The target was antibiotic biosynthesis monooxygenase from Luteimonas: MPTSHADARYGLTGTMRATPGNRDAVVALLLRDVAELKPAGCHLYVVGLDPEDADLIRVTEVWDSRQAHRDSLQLPSVRAAIAEAMPMLTGEFTRTEFSAVGGLGLPE

The starting nanobody, numbered sequentially along its chain, was: EVQLQASGGGFVQPGGSLRLSCAASGSPISNYDVGWFRQAPGKEREFVSAIDGSDEDKSYYADSVKGRFTISRDNSKNTVYLQMNSLRAEDTATYYCAPLEEIFGGDKDDYWGQGTQVTVSS

Folding the sequences together gives this model.
Amino acid sequence: MPTSHADARYGLTGTMRATPGNRDAVVALLLRDVAELKPAGCHLYVVGLDPEDADLIRVTEVWDSRQAHRDSLQLPSVRAAIAEAMPMLTGEFTRTEFSAVGGLGLPE
Amino acid sequence: EVQLQASGGGFVQPGGSLRLSCAASGSPISNYDVGWFRQAPGKEREFVSAIDGSDEDKSYYADSVKGRFTISRDNSKNTVYLQMNSLRAEDTATYYCAPLEEIFGGDKDDYWGQGTQVTVSS
């Protein structure tokens, strides 16, 4: 059995809204230096464009643990990307946590 | 765990100045990137300015405040400041400070806390 609830990883999915005309620039920042996420405990990091709302960005992530995700927010590359993106974002964020029990593309 | 408290708001005429303070407790403020946000009645909260925790020469501004607002940090007082000059009616809002890390990927909760009211009117 690849994954049980006791072995579940930390899942996070959410949205953020760019100010008009800035979605692509924000996406570029979110995708900068993503290779540094794997050694920090990230197993999945997907940045998507909402097909109906031209300003909305969707992100889905899977991490070793909630703490690994929180620690990653202190990485210099992640902090830089967040700070550079903030002037191009509104204050609209949504967030949903889930237990990632497994999936194609996730490690066992 | 850091706790941030915004203060220094007030009533001011157009063209006037105010300085807001974001005082930290529980942790050194230099461990965090600190941002100022504002929300006017009936509007979405918006970014105003931020300062890098590790490099105090790095600061960021919304286009609407560039050249008028200056963010700074005093580590000995564990406080981030927002100097607001040339204030306009559209700057009227409740101003909040928060660690950027909590806004982007934090656990949520009410990290906005109490804000400080800035009212710009003749």
């Amino acid at each position: 059995m690849p994954t049980s609830h006791a072995d579940a990883r930390y899942g996070l999915t959410g949205t953020m809204r760019a100010t008009p005309g800035n979605r692509d620039a924000v996406v570029a920042l979110l995708l900068r230096d993503v290779a540094e996420l794997k050694p920090a405990g990230c197993h999945l990091y997907v940045v998507g464009l909402d097909p109906e709302d031209a300003d909305l960005i969707r992100v889905t992530e899977v991490w070793d643990s909630r703490q690994a995700h929180r620690d990653s927010l202190q990485l210099p590359s992640v902090r830089a990307a967040i700070a550079e993106a903030m002037p191009m974002l509104t204050g609209e964020f949504t967030r949903t946590e889930f237990s990632a029990v497994g999936g194609l593309g996730l490690p066992e | 765990e850091v706790q941030l408290q915004a203060s220094g708001g007030g009533f001011v005429q157009p063209g006037g100045s105010l300085r807001l303070s974001c005082a930290a407790s529980g942790s050194p403020i230099s461990n965090y990137d600190v941002g100022w946000f504002r929300q006017a009645p009936g509007k979405e909260r918006e970014f105003v300015s931020a300062i890098d925790g590790s490099d105090e020469d790095k600061s960021y501004y919304a286009d609407s405040v560039k050249g008028r607002f200056t963010i700074s940090r005093d580590n000995s007082k564990n406080t981030v400041y927002l100097q607001m000059n040339s204030l306009r009616a559209e700057d009227t809002a409740t101003y909040y400070c928060a660690p950027l890390e909590e806004i982007f990927g934090g656990d949520k909760d009410d990290y906005w806390g109490q804000g400080t009211q800035v009212t710009v009117s003749s």

All structures and binding changes were computationally predicted rather than measured.

## Variant 1: Asp33, Gly105, Asp107

With asparagine in place of Asp33 in CDR1, and glutamine and serine in place of Gly105 and Asp107 in CDR3, the binder's predicted hold on the target was essentially unchanged. Asn33 replaced a salt bridge to target Arg79 with hydrogen bonds, and Ser107 gave up bridges to target Arg66, Arg70 and Arg95. Gln105 may have compensated by packing against target His69 and Leu73 and hydrogen bonding to Arg70 and Arg95. The starting design was retained.

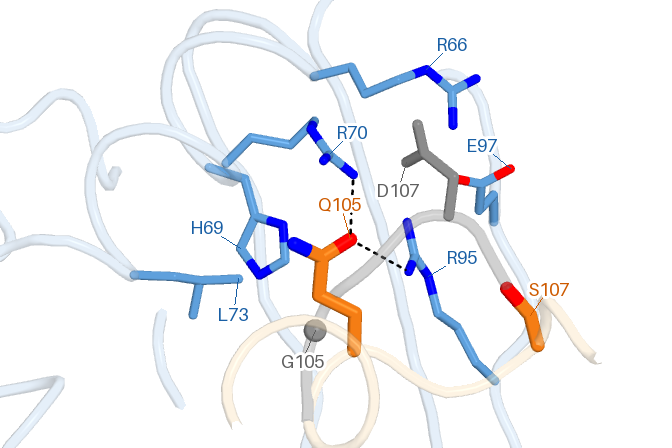
Glutamine and serine (new, orange) in place of binder Gly105 and Asp107 (old, gray), with target Arg66, Arg70 and Arg95 (blue). In every panel, a dashed line is a polar contact in that particular model; the description keeps to bonds found in a majority of the models.

## Variant 2: Ile103

Following the introduction of arginine in place of Ile103 in CDR3, predicted binding was greatly reduced. Isoleucine had rested against target Met86 and Phe93, a nonpolar surface probably ill suited to a charge. The variant could not be placed reliably on the target and was discarded.

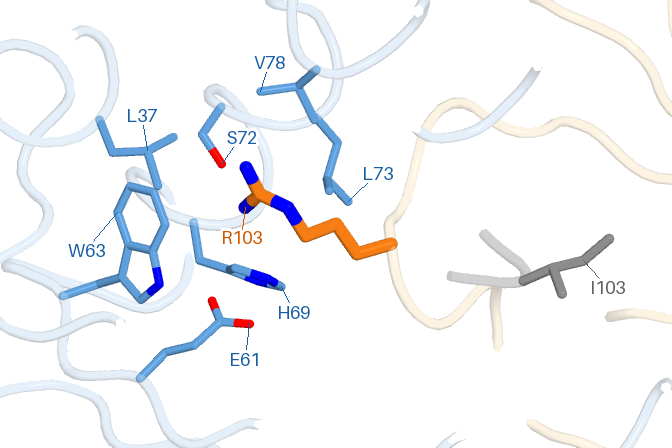
Arginine in place of binder Ile103, superimposed on the earlier pose, with target Glu61, His69 and Leu73.

## Variant 3: Phe104

The binder was modified with tryptophan in place of Phe104 in CDR3, and its predicted affinity rose. Tryptophan kept phenylalanine's contacts with target Met16, Ile82, Met86, Leu89 and Phe93, and also reached Leu30 and Ala85. The larger ring apparently filled this hydrophobic pocket more completely, outweighing the loss of binder Glu101's salt bridge to target Arg79 and binder Gly106's backbone hydrogen bond to target Arg95. This became the best design so far.

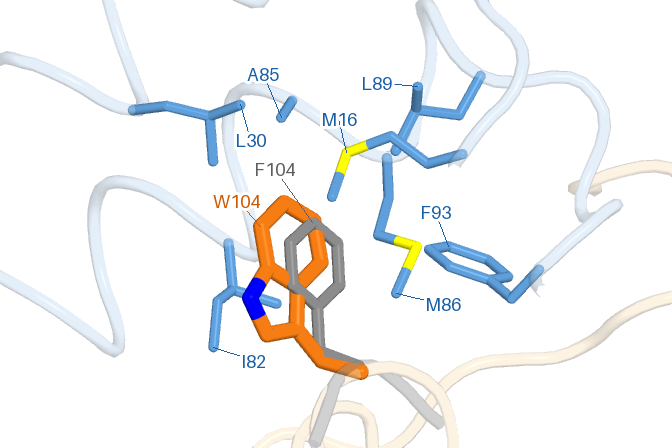
Tryptophan in place of binder Phe104, with target Met16, Leu30, Ala85 and Phe93.

## Variant 4: Trp104, Asp107, Tyr111

Given lysine, asparagine and leucine in place of CDR3's Trp104, Asp107 and Tyr111, target recognition was expected to deteriorate sharply. No reliable binding arrangement emerged. Neither Asp107 nor Tyr111 made steady contact in the best design so far, so exchanging the pocket-filling ring for a charged chain was the likeliest cause, though it was not tested alone.

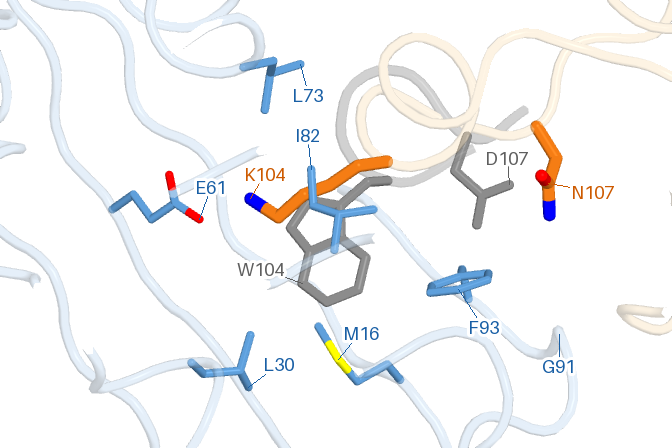
Lysine and asparagine in place of binder Trp104 and Asp107, with target Met16, Ile82 and Phe93.

## Variant 5: Asp33, Leu100, Ile103

With glycines in place of Asp33 and Ile103 and phenylalanine in place of CDR3's Leu100, the binder's modelled hold was far weaker. Phe100 kept leucine's contacts with target Ile82 and Ala83 and added Met86. The glycines, however, removed the salt bridge to target Arg79 and isoleucine's packing against Met86, and may have loosened the loops.

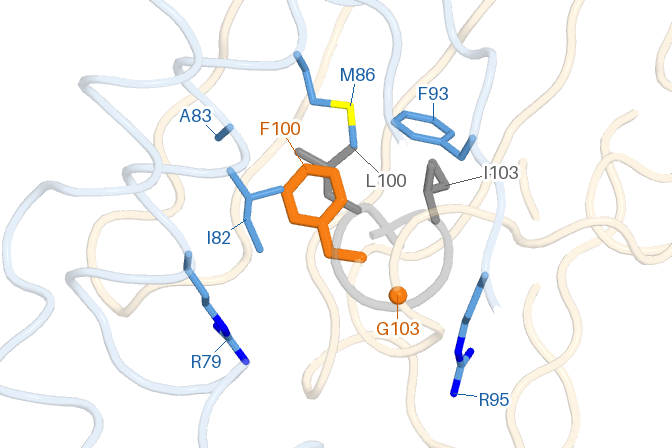
Phenylalanine and glycine in place of binder Leu100 and Ile103, with target Ile82, Ala83 and Met86.

## Variant 6: Asp33, Glu101, Gly106

After the binder received tyrosines in place of Asp33 and Glu101 and aspartate in place of Gly106, computed binding was greatly reduced. Tyr33 lay against target Arg79 and Ala83 without the former salt bridge. Tyr101 still touched target Leu73 but lost a hydrogen bond to Gln74, and binder Asp106 found no steady partner. Aromatic packing may have been a poor substitute for the polar interactions.

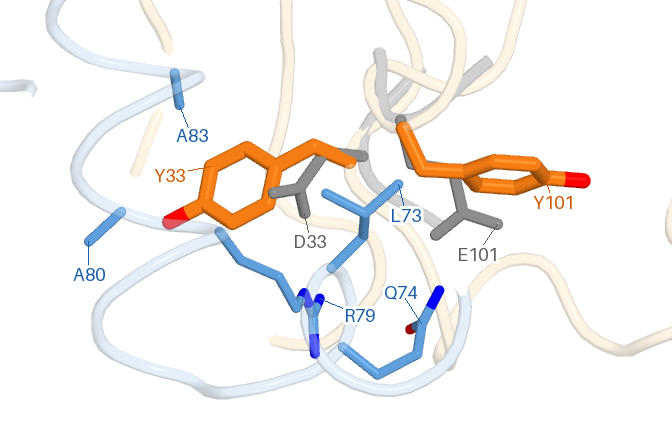
Tyrosines in place of binder Glu101 and Asp33, with target Leu73, Gln74 and Arg79.

## Variant 7: Asp107

The binder was given phenylalanine in place of Asp107, and its predicted affinity held roughly steady. The ring met target Leu73 and Arg95, whereas aspartate had lacked a stable contact. This extra packing brought no evident benefit, and the mutation was not kept.

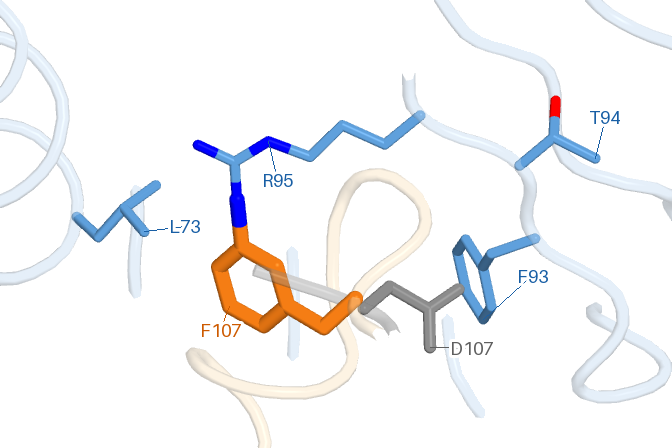
Phenylalanine in place of binder Asp107, with target Leu73 and Arg95.

## Variant 8: Tyr32, Leu100

With arginine in place of Tyr32 in CDR1 and aspartate in place of Leu100 in CDR3, recognition was predicted to deteriorate severely. The complex could not be modelled with confidence. Tyr32 had only grazed target Arg79, while binder Leu100 had covered target Ile82 and Ala83, so a carboxylate facing that nonpolar stretch of helix was the more plausible problem.

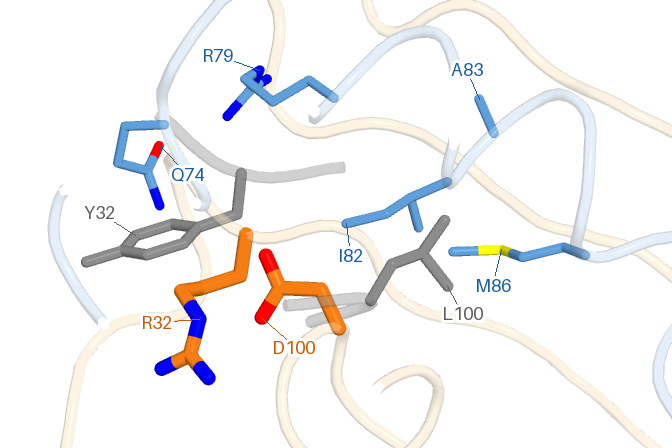
Aspartate and arginine in place of binder Leu100 and Tyr32, with target Arg79, Ile82 and Ala83.

## Variant 9: Asn31, Tyr32

In the variant with tyrosine in place of Asn31 and aspartate in place of Tyr32, the binder's computed hold was about the same. Both CDR1 positions were peripheral: Tyr31 lost asparagine's faint contacts with target Gln74 and Arg79, and binder Asp32 merely brushed that arginine despite its complementary charge. Neither mutation was carried forward.

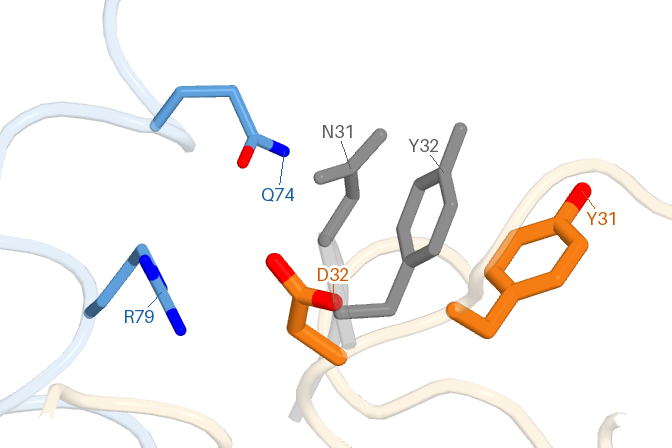
Aspartate and tyrosine in place of binder Tyr32 and Asn31, with target Gln74 and Arg79.

## Variant 10: Leu100

Following the introduction of tyrosine in place of binder Leu100, predicted binding was much reduced. The side chain's contacts moved from target Ile82 and Ala83 to Ile82 and Met86. Binder Ala50 gained contact with target Met86, but binder Phe37, Tyr60 and Glu101 parted from target Met86, Glu84 and Leu73, respectively. The bulkier ring seemed to disturb the surrounding fit.

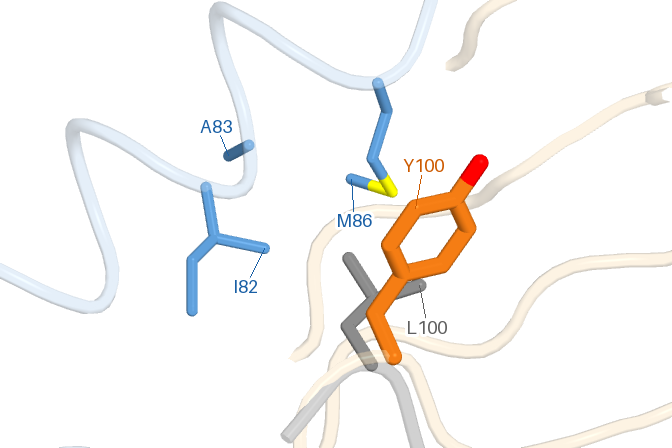
Tyrosine in place of binder Leu100, with target Ile82, Ala83 and Met86.

## Variant 11: Leu100, Ile103, Asp107

CDR3 was modified with isoleucine, glutamate and proline in place of Leu100, Ile103 and Asp107, and modelled affinity fell steeply. The binder shifted, with Ile100 meeting target Met86 instead of Ile82 and Ala83, and binder Pro107 making only marginal contact. Binder Glu103 left target Met86 for His69, Leu73 and Ile82, but approached target Glu61, probably a repulsive pairing.

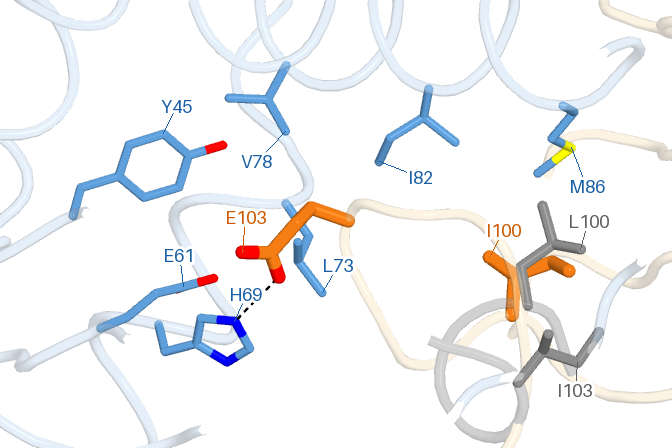
Glutamate and isoleucine in place of binder Ile103 and Leu100, the earlier binder superimposed on the new pose, with target Glu61, His69 and Met86.

## Variant 12: Leu100, Trp104, Gly105

Given phenylalanine, isoleucine and aspartate in place of binder Leu100, Trp104 and Gly105, recognition was expected to deteriorate greatly. In a shifted pose, Ile104 retained only target Ile82 from tryptophan's pocket, and binder Asp33 lost its salt bridge. Binder Phe100 reached target Met86, Leu89 and Phe93, and binder Asp105 bridged to target Arg70 and Arg95, but these gains apparently could not make up for the losses.

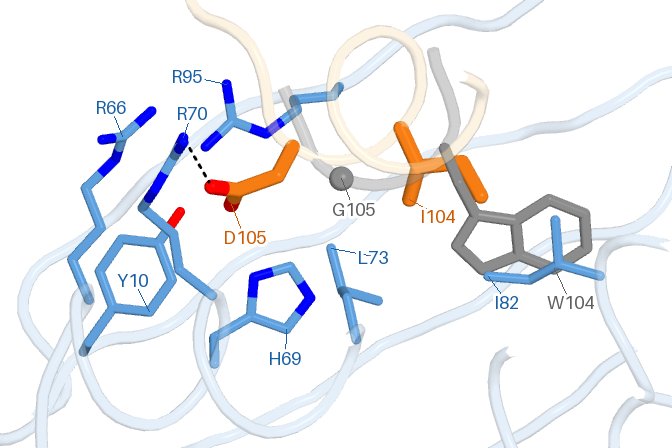
Isoleucine and aspartate in place of binder Trp104 and Gly105, with target Arg70, Ile82 and Arg95.

## Variant 13: Asp33, Gly53, Leu100

With asparagine, leucine and tyrosine in place of Asp33, Gly53 and Leu100, the binder's predicted hold was far weaker. Leu53 in CDR2 leaned on target Arg79, but the salt bridge to that arginine disappeared, and binder Phe37 and Ile103 lost contact with target Met86. Tyr100 had been very damaging alone and may have sufficed here.

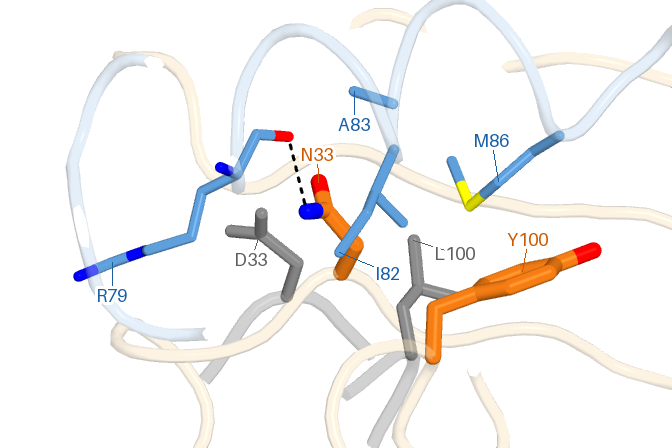
Tyrosine and asparagine in place of binder Leu100 and Asp33, with target Arg79, Ile82 and Met86.

## Variant 14: Ile29, Glu101, Asp107

After the binder received valine, glutamine and glutamate in place of Ile29, Glu101 and Asp107, predicted binding was enhanced. Glu107, one methylene longer than the unengaged aspartate, formed salt bridges with target Arg70 and Arg95. Binder Gln101 stayed against target Leu73 and traded a hydrogen bond to Gln74 for packing against Arg79, while CDR1 position 29 remained out of contact. Their contributions were not separated, and all three joined Trp104 in the best design so far.

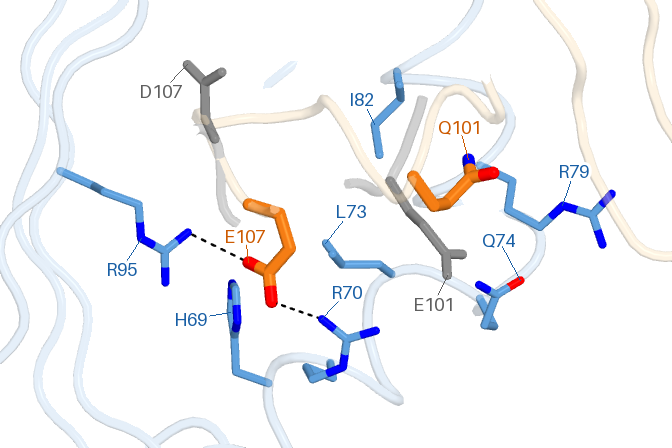
Glutamate and glutamine in place of binder Asp107 and Glu101, with target Arg70, Arg79 and Arg95.

## Variant 15: Asn31, Glu56, Ile103

The binder was modified with leucine, proline and valine in place of Asn31, Glu56 and Ile103, and its computed affinity rose. Position 31 went from a glancing contact to a backbone hydrogen bond with target Arg79. Binder Val103 preserved the packing against target Met86, and CDR2 position 56 still had no steady partner. The hydrogen bond may have helped, though no mutation was isolated. All three were carried forward.

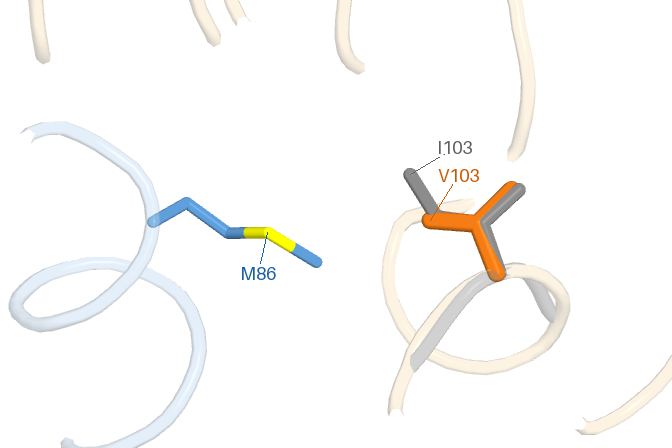
Valine in place of binder Ile103, with target Met86.

## Variant 16: Asp52, Gly105

With threonine in place of Asp52 in CDR2 and serine in place of Gly105 in CDR3, recognition was predicted to improve. Thr52 gained only a light touch on target Ala83, and binder Ser105 kept glycine's backbone hydrogen bond to target Arg95. Binder Glu102 and Glu107 lost salt bridges to target Arg70 and Arg95, respectively, and binder Leu100 left target Ile82. The contacts did not explain the gain, but this became the best design so far.

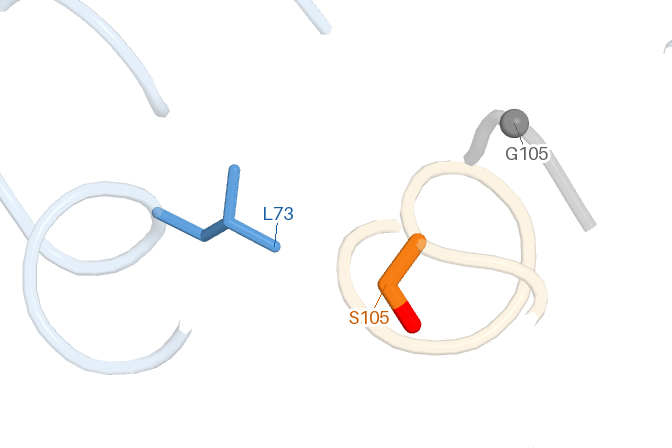
Serine in place of binder Gly105, the earlier binder superimposed on the new pose, with target Leu73.

## Variant 17: Tyr32, Val103, Glu107

In the variant with valine, arginine and tryptophan in place of Tyr32, Val103 and Glu107, the binder's modelled hold was weaker. Position 32 stayed marginal. Arg103 still met target Met86 but brought a charge near that nonpolar side chain. Binder Trp107 lay against target Arg70, Leu73 and Arg95 without glutamate's salt bridge to Arg70. Either CDR3 mutation could have contributed.

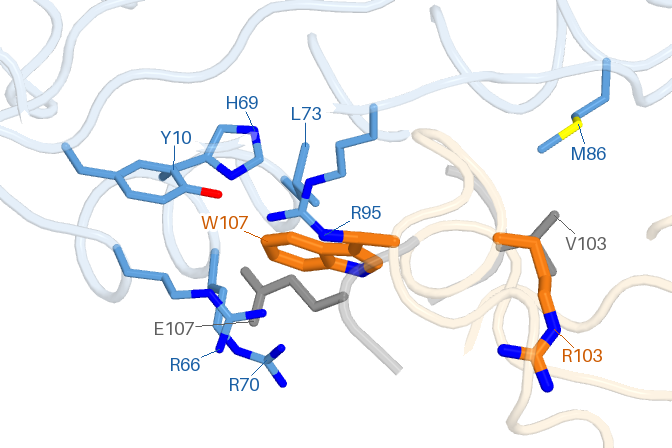
Tryptophan and arginine in place of binder Glu107 and Val103, with target Arg70, Met86 and Arg95.

## Variant 18: Leu31

Following the introduction of tyrosine in place of binder Leu31, predicted binding was practically unaltered. Both residues hydrogen bonded to target Arg79 through their backbone, which probably made the side chain unimportant. Leucine was retained.

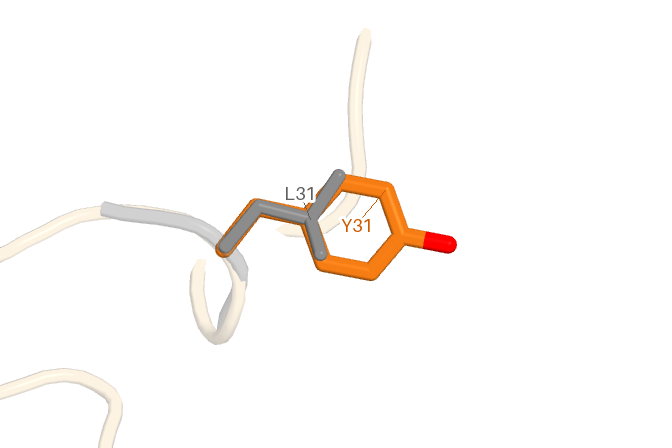
Tyrosine in place of binder Leu31, with no target residue near enough to show.

## Variant 19: Thr52, Ser105, Gly106

The binder was given tyrosine, lysine and histidine in place of Thr52, Ser105 and Gly106, and its predicted affinity fell. Where their predecessors had made scant contact, Tyr52 engaged target Pro76, Arg79, Ala80 and Ala83, and binder His106 engaged target Phe93 and Arg95. Binder Lys105 kept its backbone hydrogen bond but put a positive charge beside target Arg70, and binder Leu31 lost its bond to target Arg79. These costs may have outweighed the added packing.

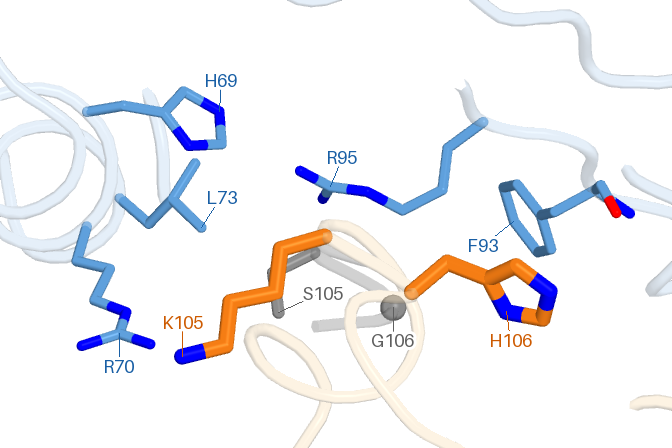
Lysine and histidine in place of binder Ser105 and Gly106, with target Arg70, Phe93 and Arg95.

## Final design and target preferences

Variant 16, which included the mutations of variants 3, 14 and 15, was the best overall. Its interface was confidently modelled, and its predicted binding far exceeded that of the starting design. Its sequence was: EVQLQASGGGFVQPGGSLRLSCAASGSPVSLYDVGWFRQAPGKEREFVSAITGSDPDKSYYADSVKGRFTISRDNSKNTVYLQMNSLRAEDTATYYCAPLQEVWSGEKDDYWGQGTQVTVSS

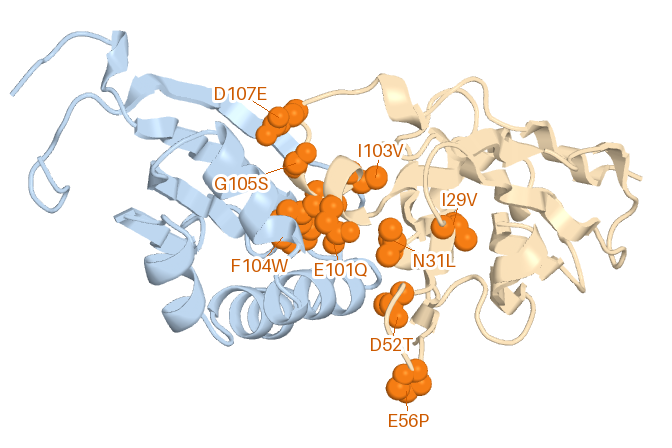
The final complex, with the target pale blue, the binder pale orange and side chains differing from the start as orange spheres.

The predictions favored a closely fitted hydrophobic center. Tryptophan was the best residue tried at binder position 104, filling the pocket lined by target Met16, Leu30, Ile82, Ala85, Met86, Leu89 and Phe93. Beside it, leucine at 100 and valine or isoleucine at 103 suited the surface around target Met86. The unvaried framework aromatics Phe37, Phe47 and Tyr60 extended this packing over target Ala83, Glu84, Met86 and Pro87.

At the arginine-rich rim, the favored design paired binder Asp33 with target Arg79 and binder Glu107 with target Arg70, although salt bridges did not consistently track predicted binding. Binder positions 31 and 105 supplied backbone hydrogen bonds, with a small, neutral serine at 105. The predictions argued against smaller or charged residues at 104, aromatic or acidic residues at 100, charge or glycine at 103 and lysine at 105, with the firmest evidence for Tyr100 and Arg103, each tested alone. They favored preserving the central fit over adding bulky side chains around it.